Fitting a minibinder to a polyketide cyclase

How does a small protein grip a surface that is both oily and charged? This site on a polyketide cyclase from Actinomycetes combines a hydrophobic helical stretch with lysine, arginine and aspartate side chains. Covering oily groups is generally favorable, but taking water away from a charge is costly unless a polar partner replaces it.

Target sequence: MILACTPEVAFDYLSDHRAELDWNPKCQSMEKLTDGPVGLGTRFRAKWKGSPYIEMETVTFDRPRSWTMHNGGPLEVTFSCRLAPVPEGTRLDVVFAPTPHGWLRLVLPLFLVMLRRDEKANMGHLARVVRRRAEAAPAA

Starting minibinder, 85 residues: SEEEEKEEWEEAFKLLKKILKAVKYDSGAKIIDKSIEKLSGDSSAEDYKKEFLKAVKEIIKEMKENGKDDELTQFLKFILEYLSD

Computed backbone of the complex, before any changes:
């Protein structure tokens, strides 16, 4: 998807996952558990509508190009984000890599349909929030 | 589009039915069939969502009445909460 800001602005906003509270109505809580600036080893505790609390960690951090989040559990997830400059702003590429354990393998396909459907709507929200923040910010 | 949204709900119905048949819960699979029968080309994407959620609620109710409170029941409760407004 295309974001109407620089890679540095997008990276600093999105790699602090508390930003999800601004654009994802299903995100109910996002708490940063580690002190100091967002970076490698930063941990968050998150809750989405209907989910348990999930702890996730920043396992790669290459400002302003990419970062990766990981959580363990019954549904292990690796969530990787890549940013590239384009004439219209910044291209965001996301890789969501779930690894279900046990019985979750049976239900994963249905779960993914629900997430993909919801993701399309949320990408629209994300793009609008980023545009509004860029328009409200002082030049550079 | 609305047509793409309807197709996504149809896939959700098919996948849920597949899960129910895989665990040999045939009465649950029949609930899915009845829900699909209520939908037509004139139905909106919102109508598809409403029928899907009604089917999930009915399946949960039937599972509870049969004394089932397993991982599938918990997953269906999650689906119901996640998709409800």
């Amino acid at each position: 998807m295309i974001l109407a800001c620089t890679p540095e602005v997008a990276f600093d906003y999105l790699s602090d996952h508390r930003a999800e509270l601004d654009w994802n109505p299903k995100c109910q809580s996002m708490e940063k558990l580690t002190d100091g600036p967002v970076g490698l080893g930063t941990r968050f505790r998150a809750k989405w509508k209907g989910s348990p609390y999930i702890e996730m960690e920043t396992v790669t951090f290459d400002r302003p190009r990419s970062w990766t989040m990981h959580n363990g559990g019954p549904l292990e997830v690796t969530f990787s984000c890549r940013l590239a400059p384009v004439p219209e702003g910044t291209r965001l590429d996301v890789v969501f890599a779930p690894t279900p354990h046990g019985w979750l393998r049976l239900v994963l396909p249905l779960f993914l349909v629900m997430l993909r459907r919801d993701e399309k709507a949320n990408m629209g929200h994300l793009a609008r929030v980023v545009r509004r923040r860029a328009e409200a910010a002082p030049a550079a | 589009s609305e047509e793409e949204e309807k197709e996504e709900w149809e896939e959700a119905f098919k996948l849920l039915k597949k899960i129910l048949k895989a665990v040999k819960y045939d009465s649950g699979a029949k609930i899915i069939d009845k829900s699909i029968e209520k939908l037509s080309g004139d139905s909106s994407a919102e109508d598809y969502k409403k029928e899907f959620l009604k089917a999930v609620k009915e399946i949960i109710k039937e599972m509870k009445e049969n004394g089932k409170d397993d991982e599938l029941t918990q997953f269906l409760k999650f689906i119901l909460e996640y998709l409800s407004d």

Every structure and outcome here is inferred from computer predictions, and none is measured. Each round applies one or more substitutions to the best design so far and is compared with it. Only improvements carry forward.

Round 1. Does E81V strengthen the binder's hold on the target?

Result: No, predicted binding stays roughly where it was. Glu81, on the binder's fourth helix, rests against Gly50 in a target loop. Valine keeps that contact and adds packing and a backbone hydrogen bond with target Lys49, without evident benefit.

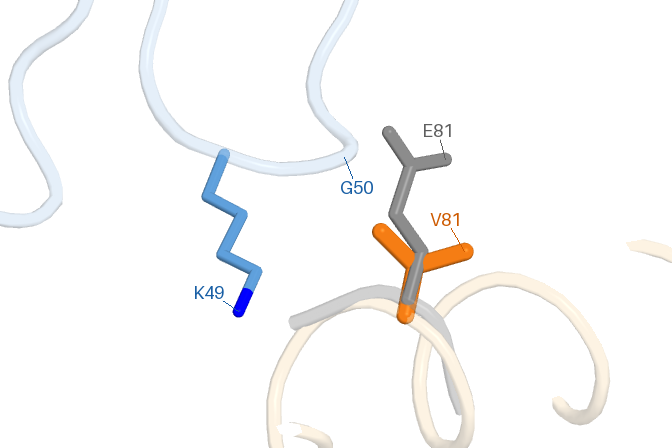
E81V beside target Lys49 and Gly50, with the old side chain gray, the new one orange and target residues blue. These views use one predicted model apiece and draw its polar contacts as dashes; the text goes by what most predictions agree on, which may be fewer bonds.

Round 2. True or false: E71N with I79V makes a weaker binder.

Result: False, it is predicted to be stronger, and both substitutions carry forward. On the fourth helix, Asn71 lies against target Trp103, as glutamate did. Val79 settles onto target Met114, which isoleucine only grazed, and binder Phe78 and Tyr82 now reach that methionine too. The smaller valine may let the helix sit closer, but neither substitution can be credited alone.

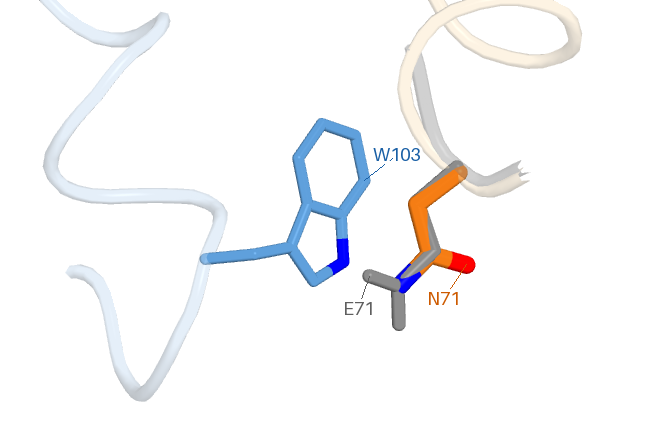
E71N beside target Trp103.

Round 3. Does L16F with F78Y weaken or strengthen the association?

Result: It weakens the modelled association. On the first helix, Phe16 only brushes target Leu110, where leucine made fuller contact. On the fourth, Tyr78 retains target Gly50, Phe111 and Met114 as neighbors but brings a hydroxyl into largely oily surroundings. Either change could be responsible.

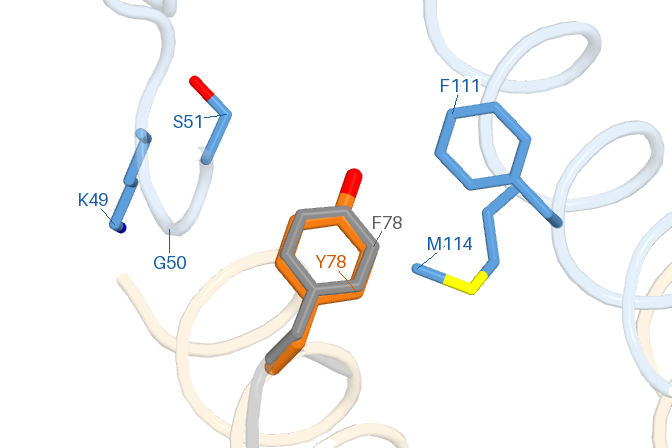
F78Y among target Gly50, Phe111 and Met114.

Round 4. Does E8L tighten the binder's grip?

Result: No, computed binding is about the same. Glu8, on the binder's first helix, forms a salt bridge with target Arg117. Leucine gives up the bridge and lies against target Val113, Arg116 and Arg117, apparently an even trade of charge pairing for packing.

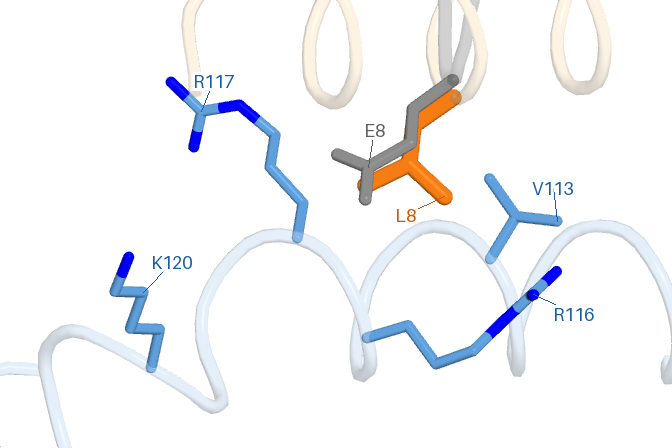
E8L near target Val113, Arg116 and Arg117.

Round 5. True or false: F78L makes a weaker binder.

Result: True, according to the prediction. The binder's Phe78 spans from Gly50 in the target's loop to Phe111 and Met114 in its helical stretch. Leucine reaches only the loop, at Gly50 and Ser51, suggesting that the larger ring is useful for covering the hydrophobic pair.

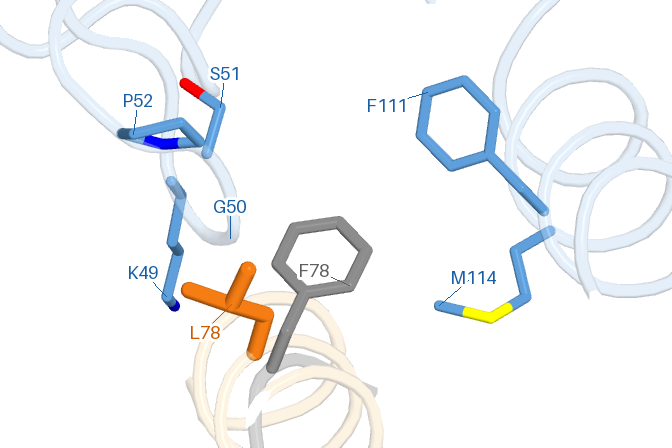
F78L with target Gly50, Ser51, Phe111 and Met114.

Round 6. Does A29V with D70P weaken or strengthen the association?

Result: Neither, in the model. Binder position 29 sits in the second helix and position 70 in a loop. Neither makes lasting contact with the target before or after, which probably explains the indifference.

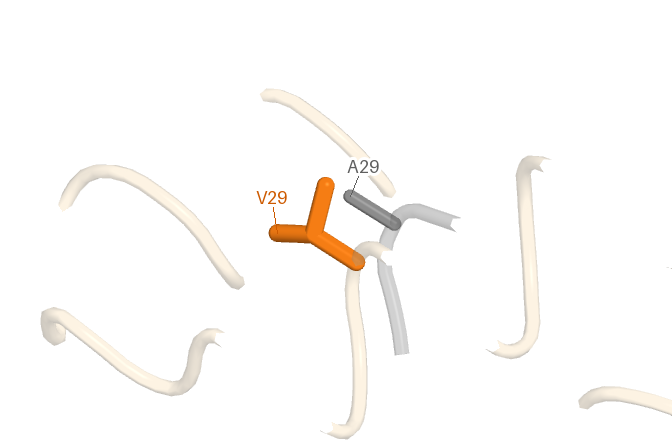
A29V, with no target residue close enough to draw.

Round 7. Does W9E with A22I strengthen the binder's hold?

Result: No, expected binding hardly moves. Both lie on the first helix. Glu9 replaces tryptophan's packing against target Arg117 with a salt bridge, while binder Glu5 loses its own bridge to that arginine. Ile22 meets target Leu106 more fully than alanine did. The gains and losses may cancel.

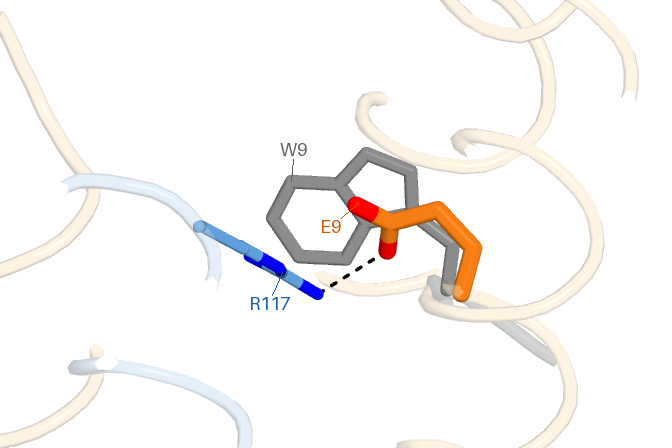
W9E beside target Arg117.

Round 8. True or false: E8F makes a weaker binder.

Result: False, predicted binding is stronger, and E8F joins the best design so far. The salt bridge to target Arg117 goes, but the ring lies across target Val113, Met114 and Arg117. Leucine at this position did not reach Met114, so the broader aromatic surface plausibly makes the difference. Elsewhere, binder Tyr82 gains target Leu115 and loses its backbone hydrogen bond to target Lys26, while binder Trp9 and Leu16 loosen their contacts.

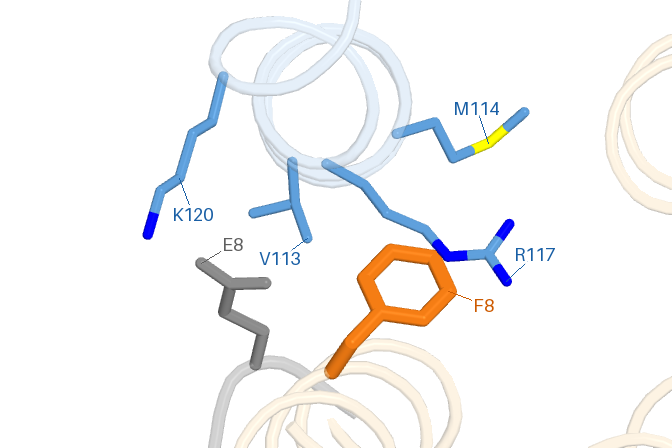
E8F with target Val113, Met114 and Arg117.

Round 9. Does E81P with L83A weaken or strengthen the association?

Result: It greatly weakens predicted binding. The model cannot place this binder reliably, so only the old contacts offer clues. Binder Glu81 lay against target Lys49 and Gly50, and Leu83 against target Met114. Proline may disrupt the end of the fourth helix, while alanine removes most of an oily side chain.

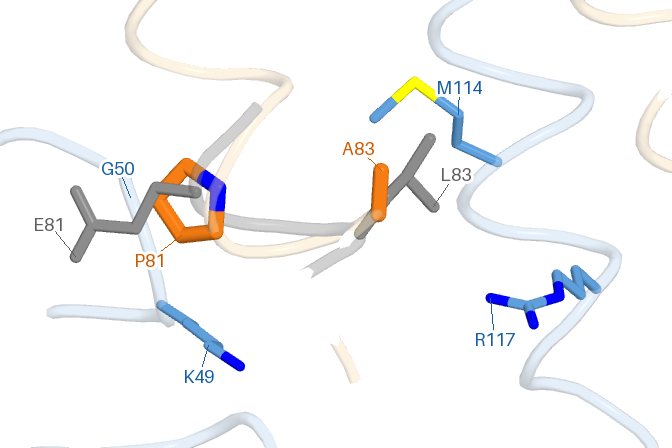
E81P and L83A laid onto the earlier design's pose, near target Lys49, Gly50, Met114 and Arg117.

Round 10. Does L83T strengthen the binder's hold?

Result: No, computed binding gets weaker. Threonine still touches target Met114, but it is shorter, more polar and less suited to a helix than leucine. It probably makes a poorer cover for methionine.

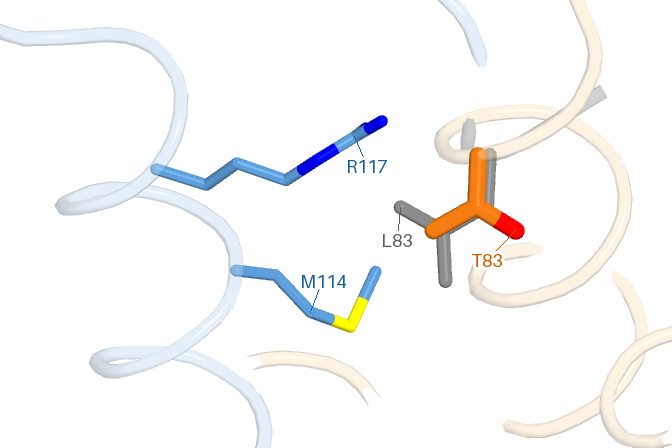
L83T beside target Met114 and Arg117.

Round 11. True or false: L16Y with S84W makes a weaker binder.

Result: True, and the predicted loss is large. Binder Leu16 had only skimmed target Leu110, while Ser84, in the binder's tail, made a backbone hydrogen bond to target Lys49. The bulky replacements may crowd the interface or the binder's own fold, but no dependable arrangement emerges to tell us.

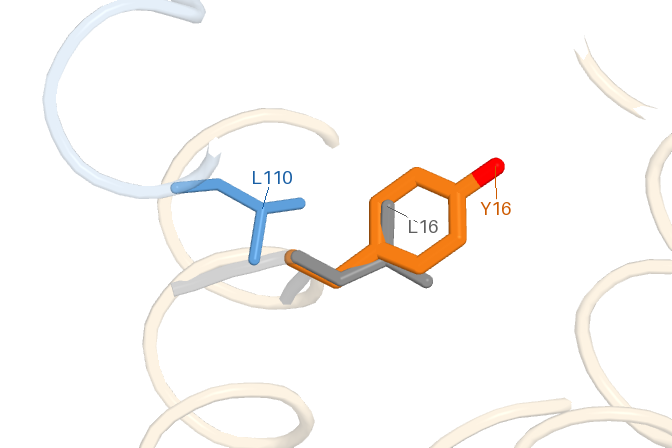
L16Y laid onto the earlier design's pose, near target Leu110.

Round 12. Does I19V weaken or strengthen the association?

Result: Neither, as modelled. On the first helix, Ile19 touches target Val107 and Leu110. Valine keeps only Val107, but binder Leu16 regains contact with Leu110, perhaps compensating.

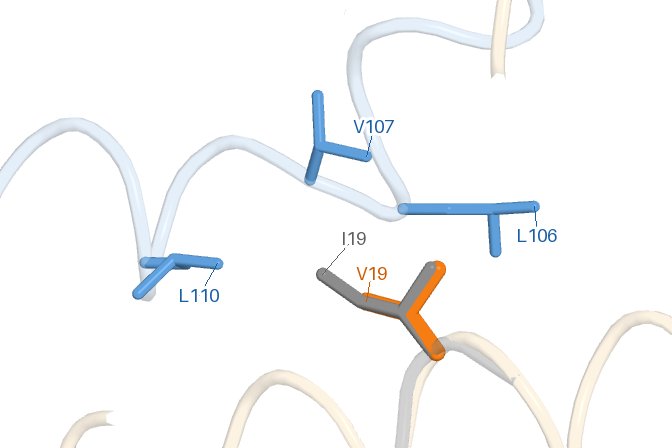
I19V with target Leu106, Val107 and Leu110.

Round 13. Does L72I tighten the binder's grip?

Result: No, predicted binding stays about level. Leu72, on the fourth helix, grazes target Trp103 and Val107. Isoleucine rests more firmly on that tryptophan, but exchanging similar oily groups here seems to matter little.

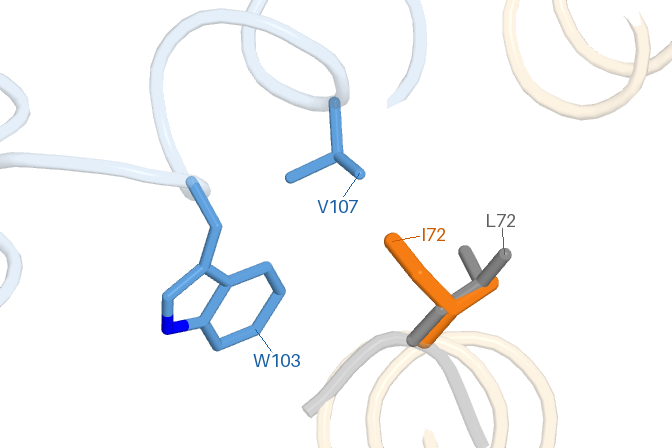
L72I beside target Trp103 and Val107.

Round 14. True or false: E11M makes a weaker binder.

Result: False, its expected binding barely shifts. Glutamate and methionine both lean on target Val113 from the first helix, suggesting that the carbon stem of either side chain is enough.

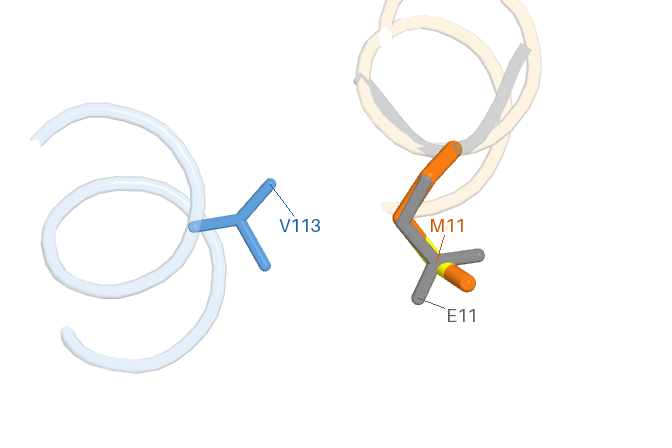
E11M beside target Val113.

Round 15. Does W9D with E81Q weaken or strengthen the association?

Result: It weakens the computed association. Asp9 forms a salt bridge with target Arg117, which tryptophan was hardly touching, and binder Glu4 pairs with target Lys120. However, Gln81 keeps target Gly50 while losing Lys49, and binder Phe8 slips off target Met114. Those losses may outweigh the new bridges, though the two substitutions' effects cannot be separated.

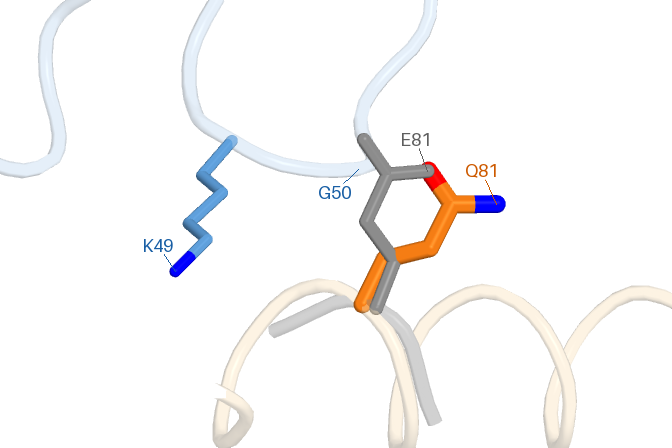
E81Q beside target Lys49 and Gly50.

Round 16. Does L15M strengthen the binder's hold?

Result: No, modelled binding gets weaker. Leu15, on the first helix, nestles among target Pro109, Leu110 and Val113. Methionine loses Val113, and binder Tyr82 loses target Leu115. Branched leucine may fill this spot better than a flexible, unbranched chain.

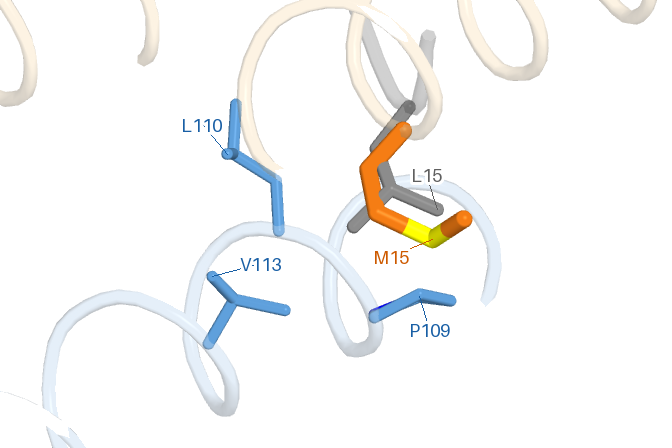
L15M among target Pro109, Leu110 and Val113.

Round 17. True or false: F8I makes a weaker binder.

Result: True, predicted binding falls. Isoleucine keeps target Arg117 but loses Val113 and Met114, and a new salt bridge from binder Glu11 to target Arg116 does not make up the difference. Together with E8L, this suggests that position 8 benefits from the ring's reach and shape beyond simple oiliness.

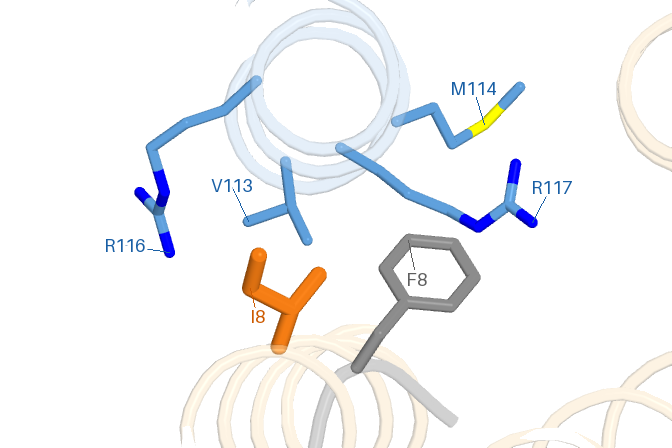
F8I with target Val113, Met114, Arg116 and Arg117.

The best design overall comes from round 8. It carries E8F, E71N and I79V, has a confidently modelled interface, and is predicted to bind far better than the starting design.

Final sequence: SEEEEKEFWEEAFKLLKKILKAVKYDSGAKIIDKSIEKLSGDSSAEDYKKEFLKAVKEIIKEMKENGKDDNLTQFLKFVLEYLSD

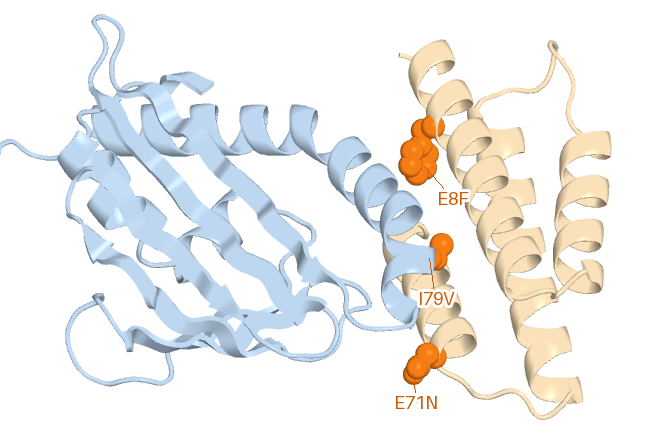
The whole final complex, with the target pale blue, the binder pale orange and side chains that differ from the start as orange spheres.

So what does this target want? The predictions favor well-fitted hydrophobic cover from the binder's first and fourth helices, especially around target Met114, which gains contacts in both improvements. The binder surrounds it with aromatic Phe8, Phe78 and Tyr82, compact Val79 and the longer Leu83. Farther along, binder Leu15 fits against target Pro109, Leu110 and Val113, while binder Ile19 and Phe75 cover target Val107 and Leu110. Valine serves about equally well at position 19.

Polar contacts complete the modelled interface: binder Glu5 pairs with target Arg117, Tyr82 hydrogen bonds to target Asp118, and Ser84 makes a backbone hydrogen bond to target Lys49. Binder positions 5, 75 and 82 are never varied, so their importance rests on contacts alone.

The predictions argue against replacing the rings at binder positions 8 and 78 with smaller aliphatic groups, putting methionine at 15, or making 83 small and polar. The largest losses come from proline at 81 paired with alanine at 83, and from bulky aromatics at 16 and 84 together. Extra salt bridges bring no evident gain, so the predictions favor preserving the close packing around the target's methionine first.